Client: What is the target?

Consultant: It is a DUF1659 domain-containing protein from Limosilactobacillus, possibly just one domain of it. The site combines an exposed strand with a neighbouring helix.

Client: The target sequence is: MNNSEFKSAKLRLEMSGMGNKNKTILTFNNMVESPTSDGIAAFQTMIETLTTGTVEAKQCVVTSQLD

The starting nanobody, numbered sequentially rather than by an antibody scheme, is: EVQLQASGGGLVQAGGSLRLSCAASGRTSNVFMMAWFRQAPGKEREFVTAILVGKPKTSYTDSVKGRFTISRDNAKNTVYLEMNSLKPEDTAVYYCATIVLRGSYFGSEIEITIYWGQGTQVTVSS

How do they meet?

Consultant: The binder's CDR3 pairs backbone to backbone with target Ile25, Thr27 and Asn29. Its CDR1, CDR2 and framework cover target Phe43, Met46 and Leu50 on the helix. All structures and outcomes here come from computed predictions, not from measured affinities.

Client: Every mutation is in the binder, and each trial is compared with the current lead, initially this design. How does G107T+S108M fare?

Consultant: It scores below the start. In CDR3, Met108 keeps serine's backbone bond to target Ile25 and adds contact with Asn22, while Thr107 finds no steady partner. Binder Ile112 loses a hydrogen bond to target Asn29, so the loop may sit less well.

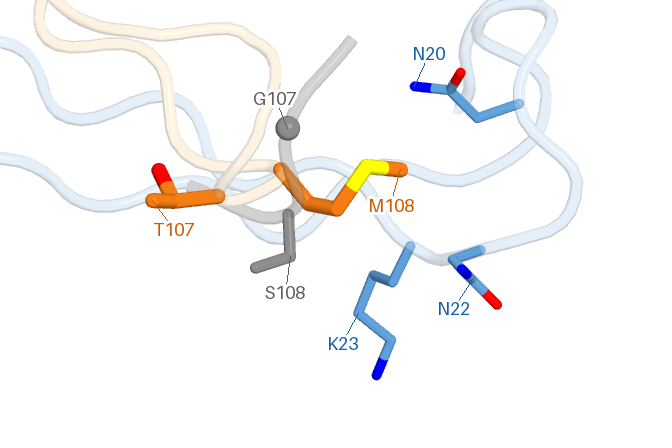
G107T+S108M near target Asn20, Asn22 and Lys23, with old side chains gray, new ones orange and target residues blue. Only one of the repeated predictions is pictured each time, with dashes for its possible hydrogen bonds; a bond that most other predictions lack is treated as absent in the text.

Client: What about Y105L+I110L?

Consultant: The pair is predicted to be harmless, but is not kept. CDR3 position 105 has no steady contact either way. Leu110 gives up target Thr24 yet retains Leu26 and the strand pairing, suggesting that another aliphatic side chain can serve here.

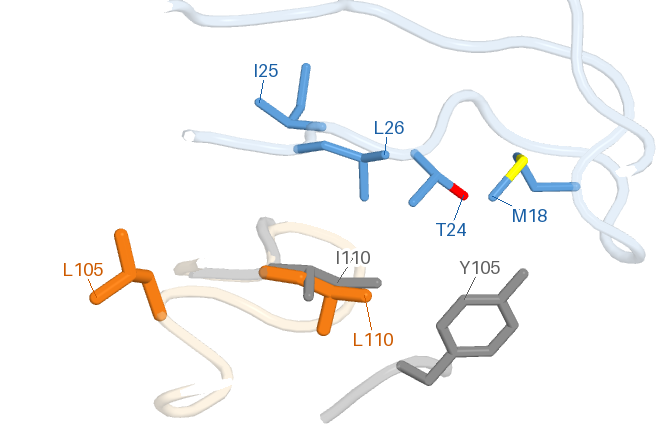
Y105L+I110L with target Met18, Thr24, Ile25 and Leu26.

Client: And K57G+I110D?

Consultant: That is predicted to weaken binding. Gly57 in CDR2 loses lysine's hydrogen bond to the target's Thr49 backbone and most of its contact with Leu50. Asp110 still pairs with the strand but stops packing against target Thr24 and Leu26. Either loss could be responsible.

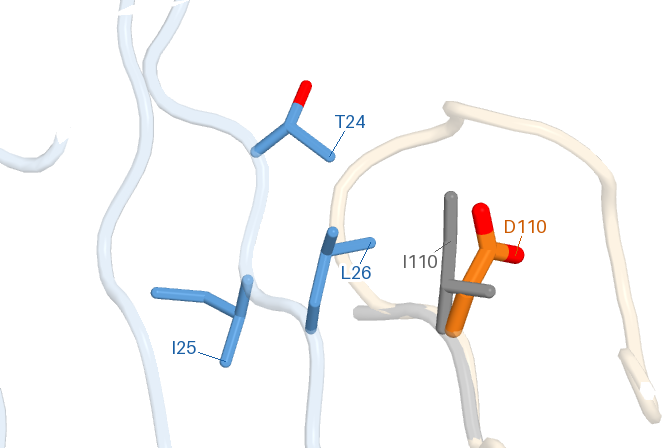
I110D beside target Thr24, Ile25 and Leu26.

Client: What does F32E+K57D+S108Y+I110R do?

Consultant: It is inferior by the score. Tyr108 gains contact with target Asn20 and Asn22, but Asp57 loses the Thr49 bond, and Glu32 in CDR1 makes no steady contact. Arg110 still touches target Leu26, although its charge may suit that nonpolar neighbour poorly.

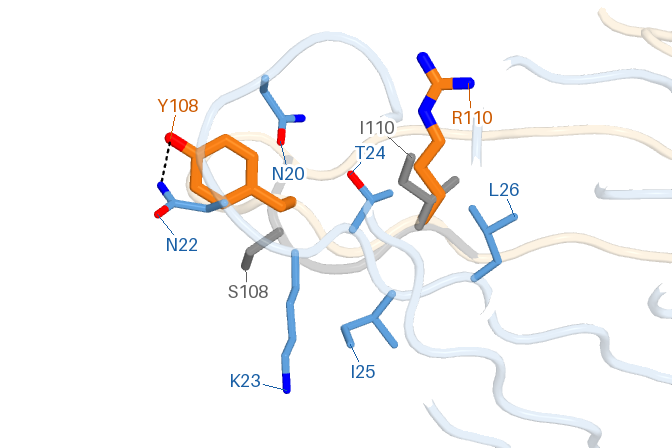
S108Y+I110R with target Asn20, Asn22, Thr24 and Leu26.

Client: How about M33I+G107D?

Consultant: This is predicted to strengthen binding and becomes the current lead. Ile33 in CDR1 keeps target Leu50 but releases Met46, while binder Ile99 gains target Phe43. Asp107, like glycine, only grazes target Thr24. The shorter, branched residue at 33 may let nearby hydrophobic groups settle together, though neither mutation is tested alone.

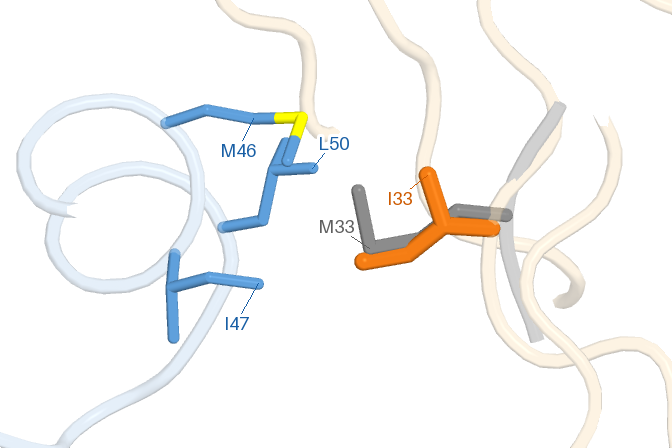
M33I near target Met46, Ile47 and Leu50.

Client: What happens with S59T+E111P?

Consultant: The design scores below the current lead. Thr59 in CDR2 keeps serine's helix contacts. Pro111 in CDR3 loses glutamate's packing on target Thr27 and its hydrogen bond to Asn29, and binder Ile99 slips off target Phe28 and Phe43. Proline in the middle of the paired strand is a plausible cause.

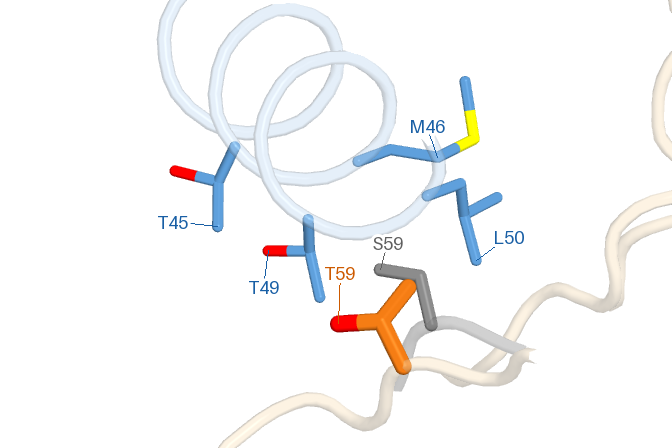
S59T against target Thr45, Met46, Thr49 and Leu50.

Client: And L52K+F106D?

Consultant: It is superior by the score, so both mutations carry forward. Lys52 in CDR2 packs against target Leu50 as leucine does, and adds a hydrogen bond to its backbone. Lysine's hydrocarbon stem and polar tip may suit this helix end. Position 106 has no steady contact before or after, while framework Glu44 gains hydrogen bonds to target Thr36.

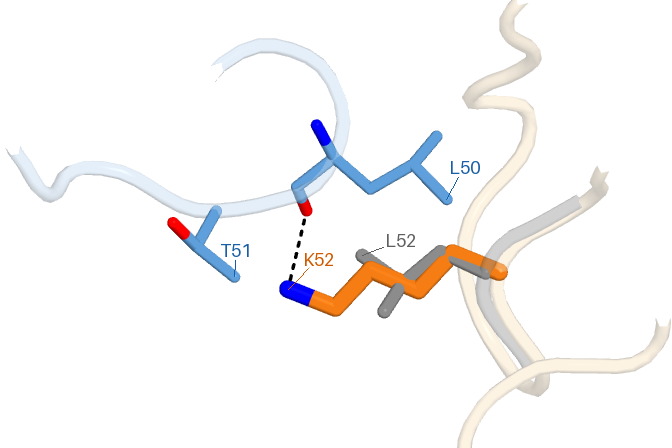
L52K beside target Leu50 and Thr51.

Client: What comes of T58W+S59L?

Consultant: The pair is predicted to be harmful. Trp58, like threonine, only brushes the helix. Leu59 reaches target Thr45 but loses Leu50, which suggests that small serine fits this surface more comfortably.

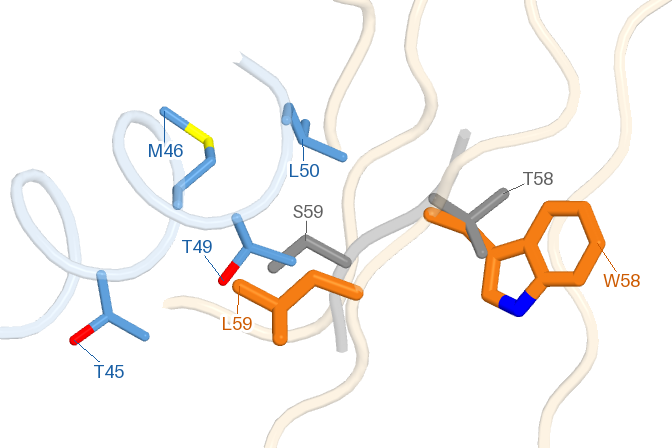
T58W+S59L with target Thr45, Met46, Thr49 and Leu50.

Client: How does I112V+I114Q compare?

Consultant: It scores far below the current lead. In CDR3, Val112 still touches target Leu26 and Phe28 but loses a hydrogen bond to Asn29. Gln114 trades target Met31 and Phe43 for Phe28 and stops pairing with Asn29. A smaller side chain and a polar one together probably loosen the hydrophobic centre.

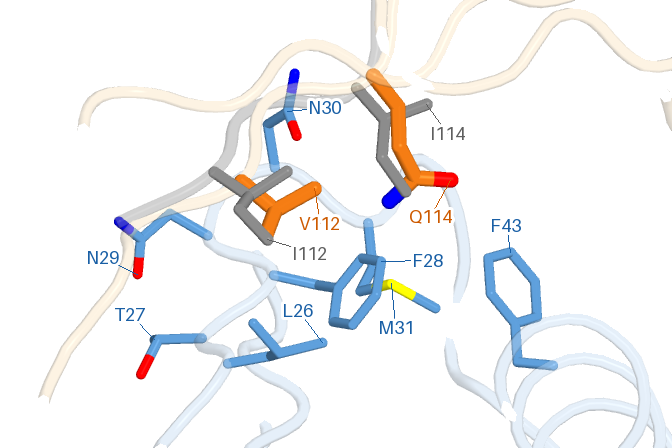
I112V+I114Q among target Leu26, Phe28, Asn29, Met31 and Phe43.

Client: What about A50T+S108L?

Consultant: This is predicted to destabilize the complex greatly. Thr50 in CDR2 adds target Leu50 to alanine's contact with Met46, but binder Ser59 loses both, perhaps through crowding. Leu108 keeps the backbone pairing and touches target Lys21. Their separate effects are unknown.

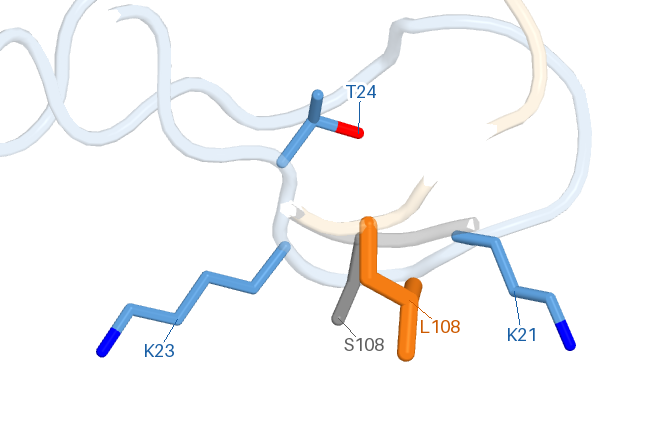
S108L near target Lys21, Lys23 and Thr24.

Client: And F32W+Y105L+S108P+I110V?

Consultant: The combination scores above the current lead and replaces it. Where Phe32 has no steady contact, Trp32 reaches target Leu26, Phe28, Ile47 and Thr51, its larger ring bridging strand and helix. Leu105 gains a backbone hydrogen bond to target Asn20. Pro108 and Val110 preserve the strand pairing, though Val110 gives up target Thr24. Tryptophan is an attractive explanation, but the credit belongs to the set.

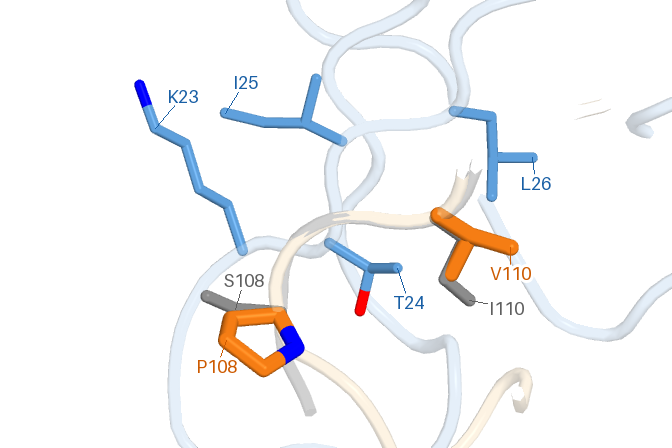
S108P+I110V along target Lys23, Thr24, Ile25 and Leu26.

Client: What does K52F+I112V give?

Consultant: It is predicted to weaken binding sharply. Lys52 now only skims target Leu50, as does Phe52. Val112 keeps its packing partners and strand pairing, and binder Leu105 loses its bond to target Asn20. These contacts hardly explain so large a drop, but I112V recurs in large losses, suggesting that valine underfills the space.

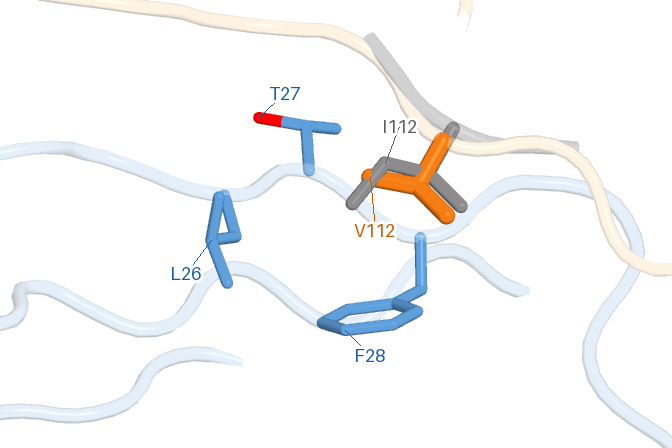
I112V beside target Leu26, Thr27 and Phe28.

Client: How about P108D+E109D+E111D+T113N?

Consultant: It scores level with the current lead, which stays. Asp108 forms a salt bridge with target Lys21, Asp109 keeps Ile25, and Asn113 gains a hydrogen bond to Asn29. Asp111 retains target Asn29 but loses Thr27, and binder Trp32 loses Leu26. The polar gains may simply offset the lost packing.

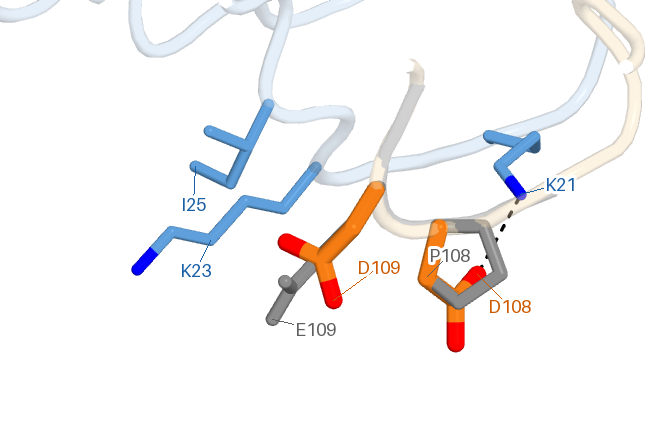
P108D+E109D with target Lys21, Lys23 and Ile25.

Client: And I33F+T58S?

Consultant: That pair is inferior by the score. Phe33 adds target Ile47 to Leu50, and position 58 stays peripheral. Binder Leu105 loses its bond to target Asn20, though other contacts appear. The cause is unclear; a ring at 33 may be too bulky beside Trp32.

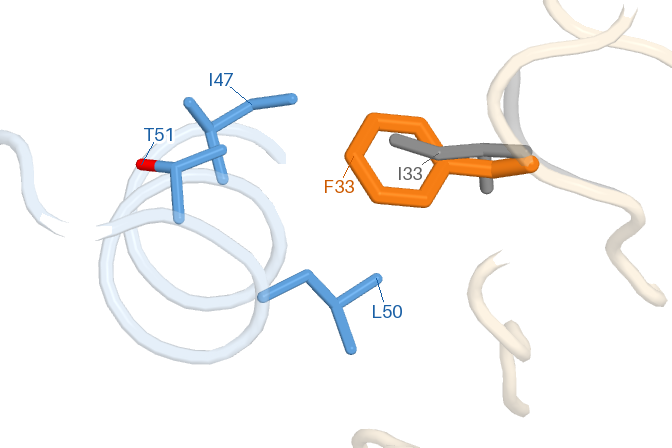
I33F near target Ile47, Leu50 and Thr51.

Client: What happens with T58E+I114L?

Consultant: It is predicted to be harmless, without displacing the current lead. Glu58 remains at the margin. Leu114 exchanges target Phe43 for Phe28 and Met31 while keeping its backbone bonds to Asn29 and Asn30, so leucine seems an adequate hydrophobic substitute.

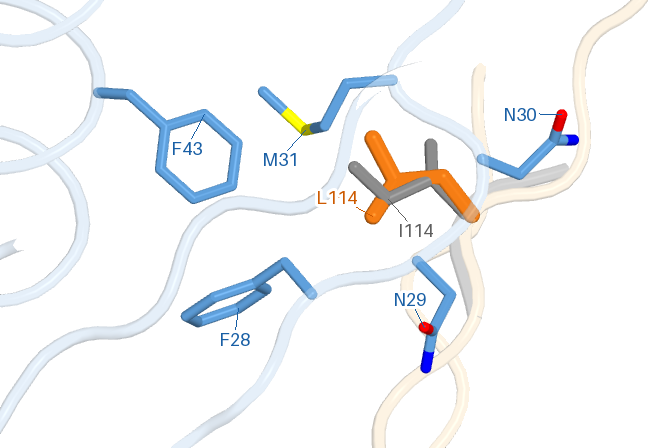
I114L among target Phe28, Asn29, Asn30, Met31 and Phe43.

Client: What about P56G+T113D?

Consultant: Predicted binding is essentially unchanged, and neither mutation is kept. CDR2 position 56 has no steady contact, and Asp113, like threonine, just grazes target Asn29. Such slight involvement probably explains the tolerance.

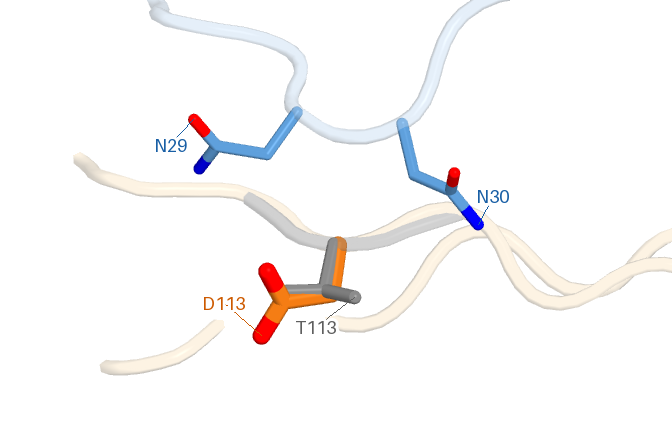
T113D beside target Asn29 and Asn30.

Client: How does D107T+I114N fare?

Consultant: It is predicted to destabilize the complex. Thr107 gains a backbone hydrogen bond to target Asn20. Asn114 keeps its backbone bonds but loses target Phe43, consistent with a need for a nonpolar side chain. However, Thr107 also appears in an earlier unfavorable pair and may contribute.

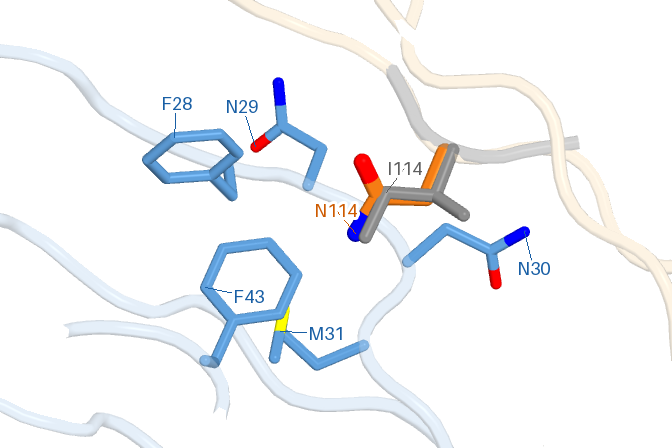
I114N with target Phe28, Asn29, Asn30 and Phe43.

Client: And I33F+V110R+I112L+I114Q?

Consultant: This is far inferior by the score. Phe33 again reaches target Ile47, and Arg110 keeps valine's contacts. But Leu112 loses target Leu26, Gln114 stops pairing with Asn29, and binder Trp32 loses Phe28. Both the hydrophobic cluster and the strand pairing appear disturbed, with no single mutation isolated.

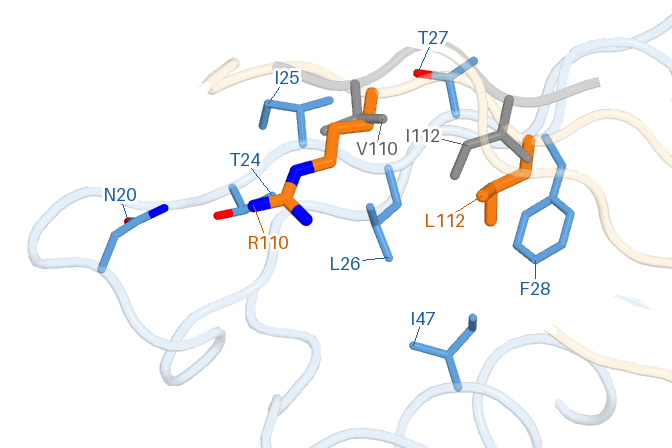
V110R+I112L with target Ile25, Leu26, Thr27, Phe28 and Ile47.

Client: What does I33V+I99M do?

Consultant: It scores about the same, so the current lead stands. Val33 keeps target Leu50, and Met99 in CDR3 adds Met46 to Phe28 and Phe43. Binder Trp32 loses target Leu26, among other losses along the strand, so these hydrophobic swaps seem to redistribute contact rather than improve it.

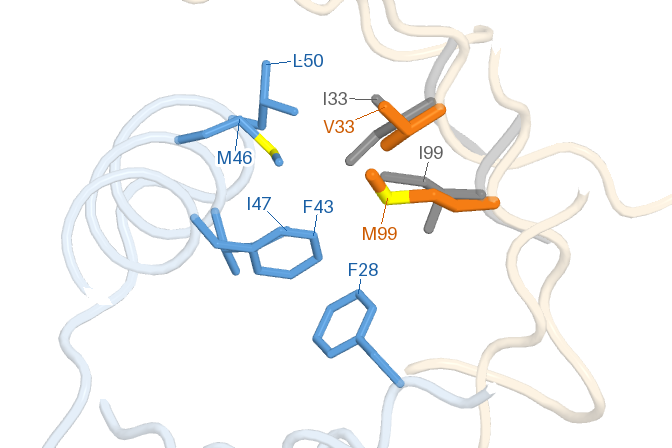
I33V+I99M among target Phe28, Phe43, Met46, Ile47 and Leu50.

Client: Which design is best overall?

Consultant: The one carrying F32W+M33I+L52K+Y105L+F106D+G107D+S108P+I110V. It scores far above the start, and its interface is predicted with confidence. Its sequence is: EVQLQASGGGLVQAGGSLRLSCAASGRTSNVWIMAWFRQAPGKEREFVTAIKVGKPKTSYTDSVKGRFTISRDNAKNTVYLEMNSLKPEDTAVYYCATIVLRGSLDDPEVEITIYWGQGTQVTVSS

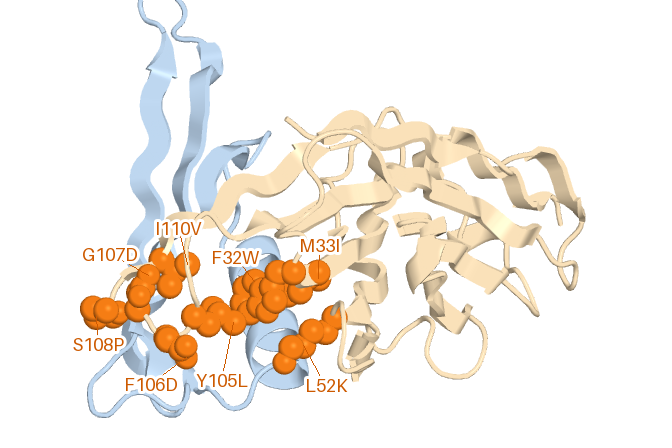
The whole final complex, with the target pale blue, the binder pale orange and side chains that differ from the start as orange spheres.

Client: So what does this target want from a binder?

Consultant: The predictions favor a CDR3 whose positions 108, 110, 112 and 114 pair with the target strand from Ile25 to Asn29, beside a hydrophobic cluster covering Leu26, Phe28 and Phe43. That means isoleucine at binder position 112, isoleucine or leucine at 114, and nonpolar side chains at 99 and 110. Trp32 links the target's strand to its helix.

Over target Met46, Thr49 and Leu50, they favor a compact aliphatic residue at binder position 33, small Ala50 and Ser59, and lysines at 52 and 57 that can reach the helix backbone. Framework Phe37, Phe47 and Trp116 complete the nonpolar surface. Binder positions 56 and 113 appear tolerant, and extra polar contacts along the strand bring no clear predicted gain.

The predictions discourage replacing binder Ile112, polar residues at 114, charge at 110, proline at 111, phenylalanine at 33, and added bulk at 50, 59 or 108. Because the mutations come in groups, these warnings are inferences, best supported where the same position recurs in unfavorable trials.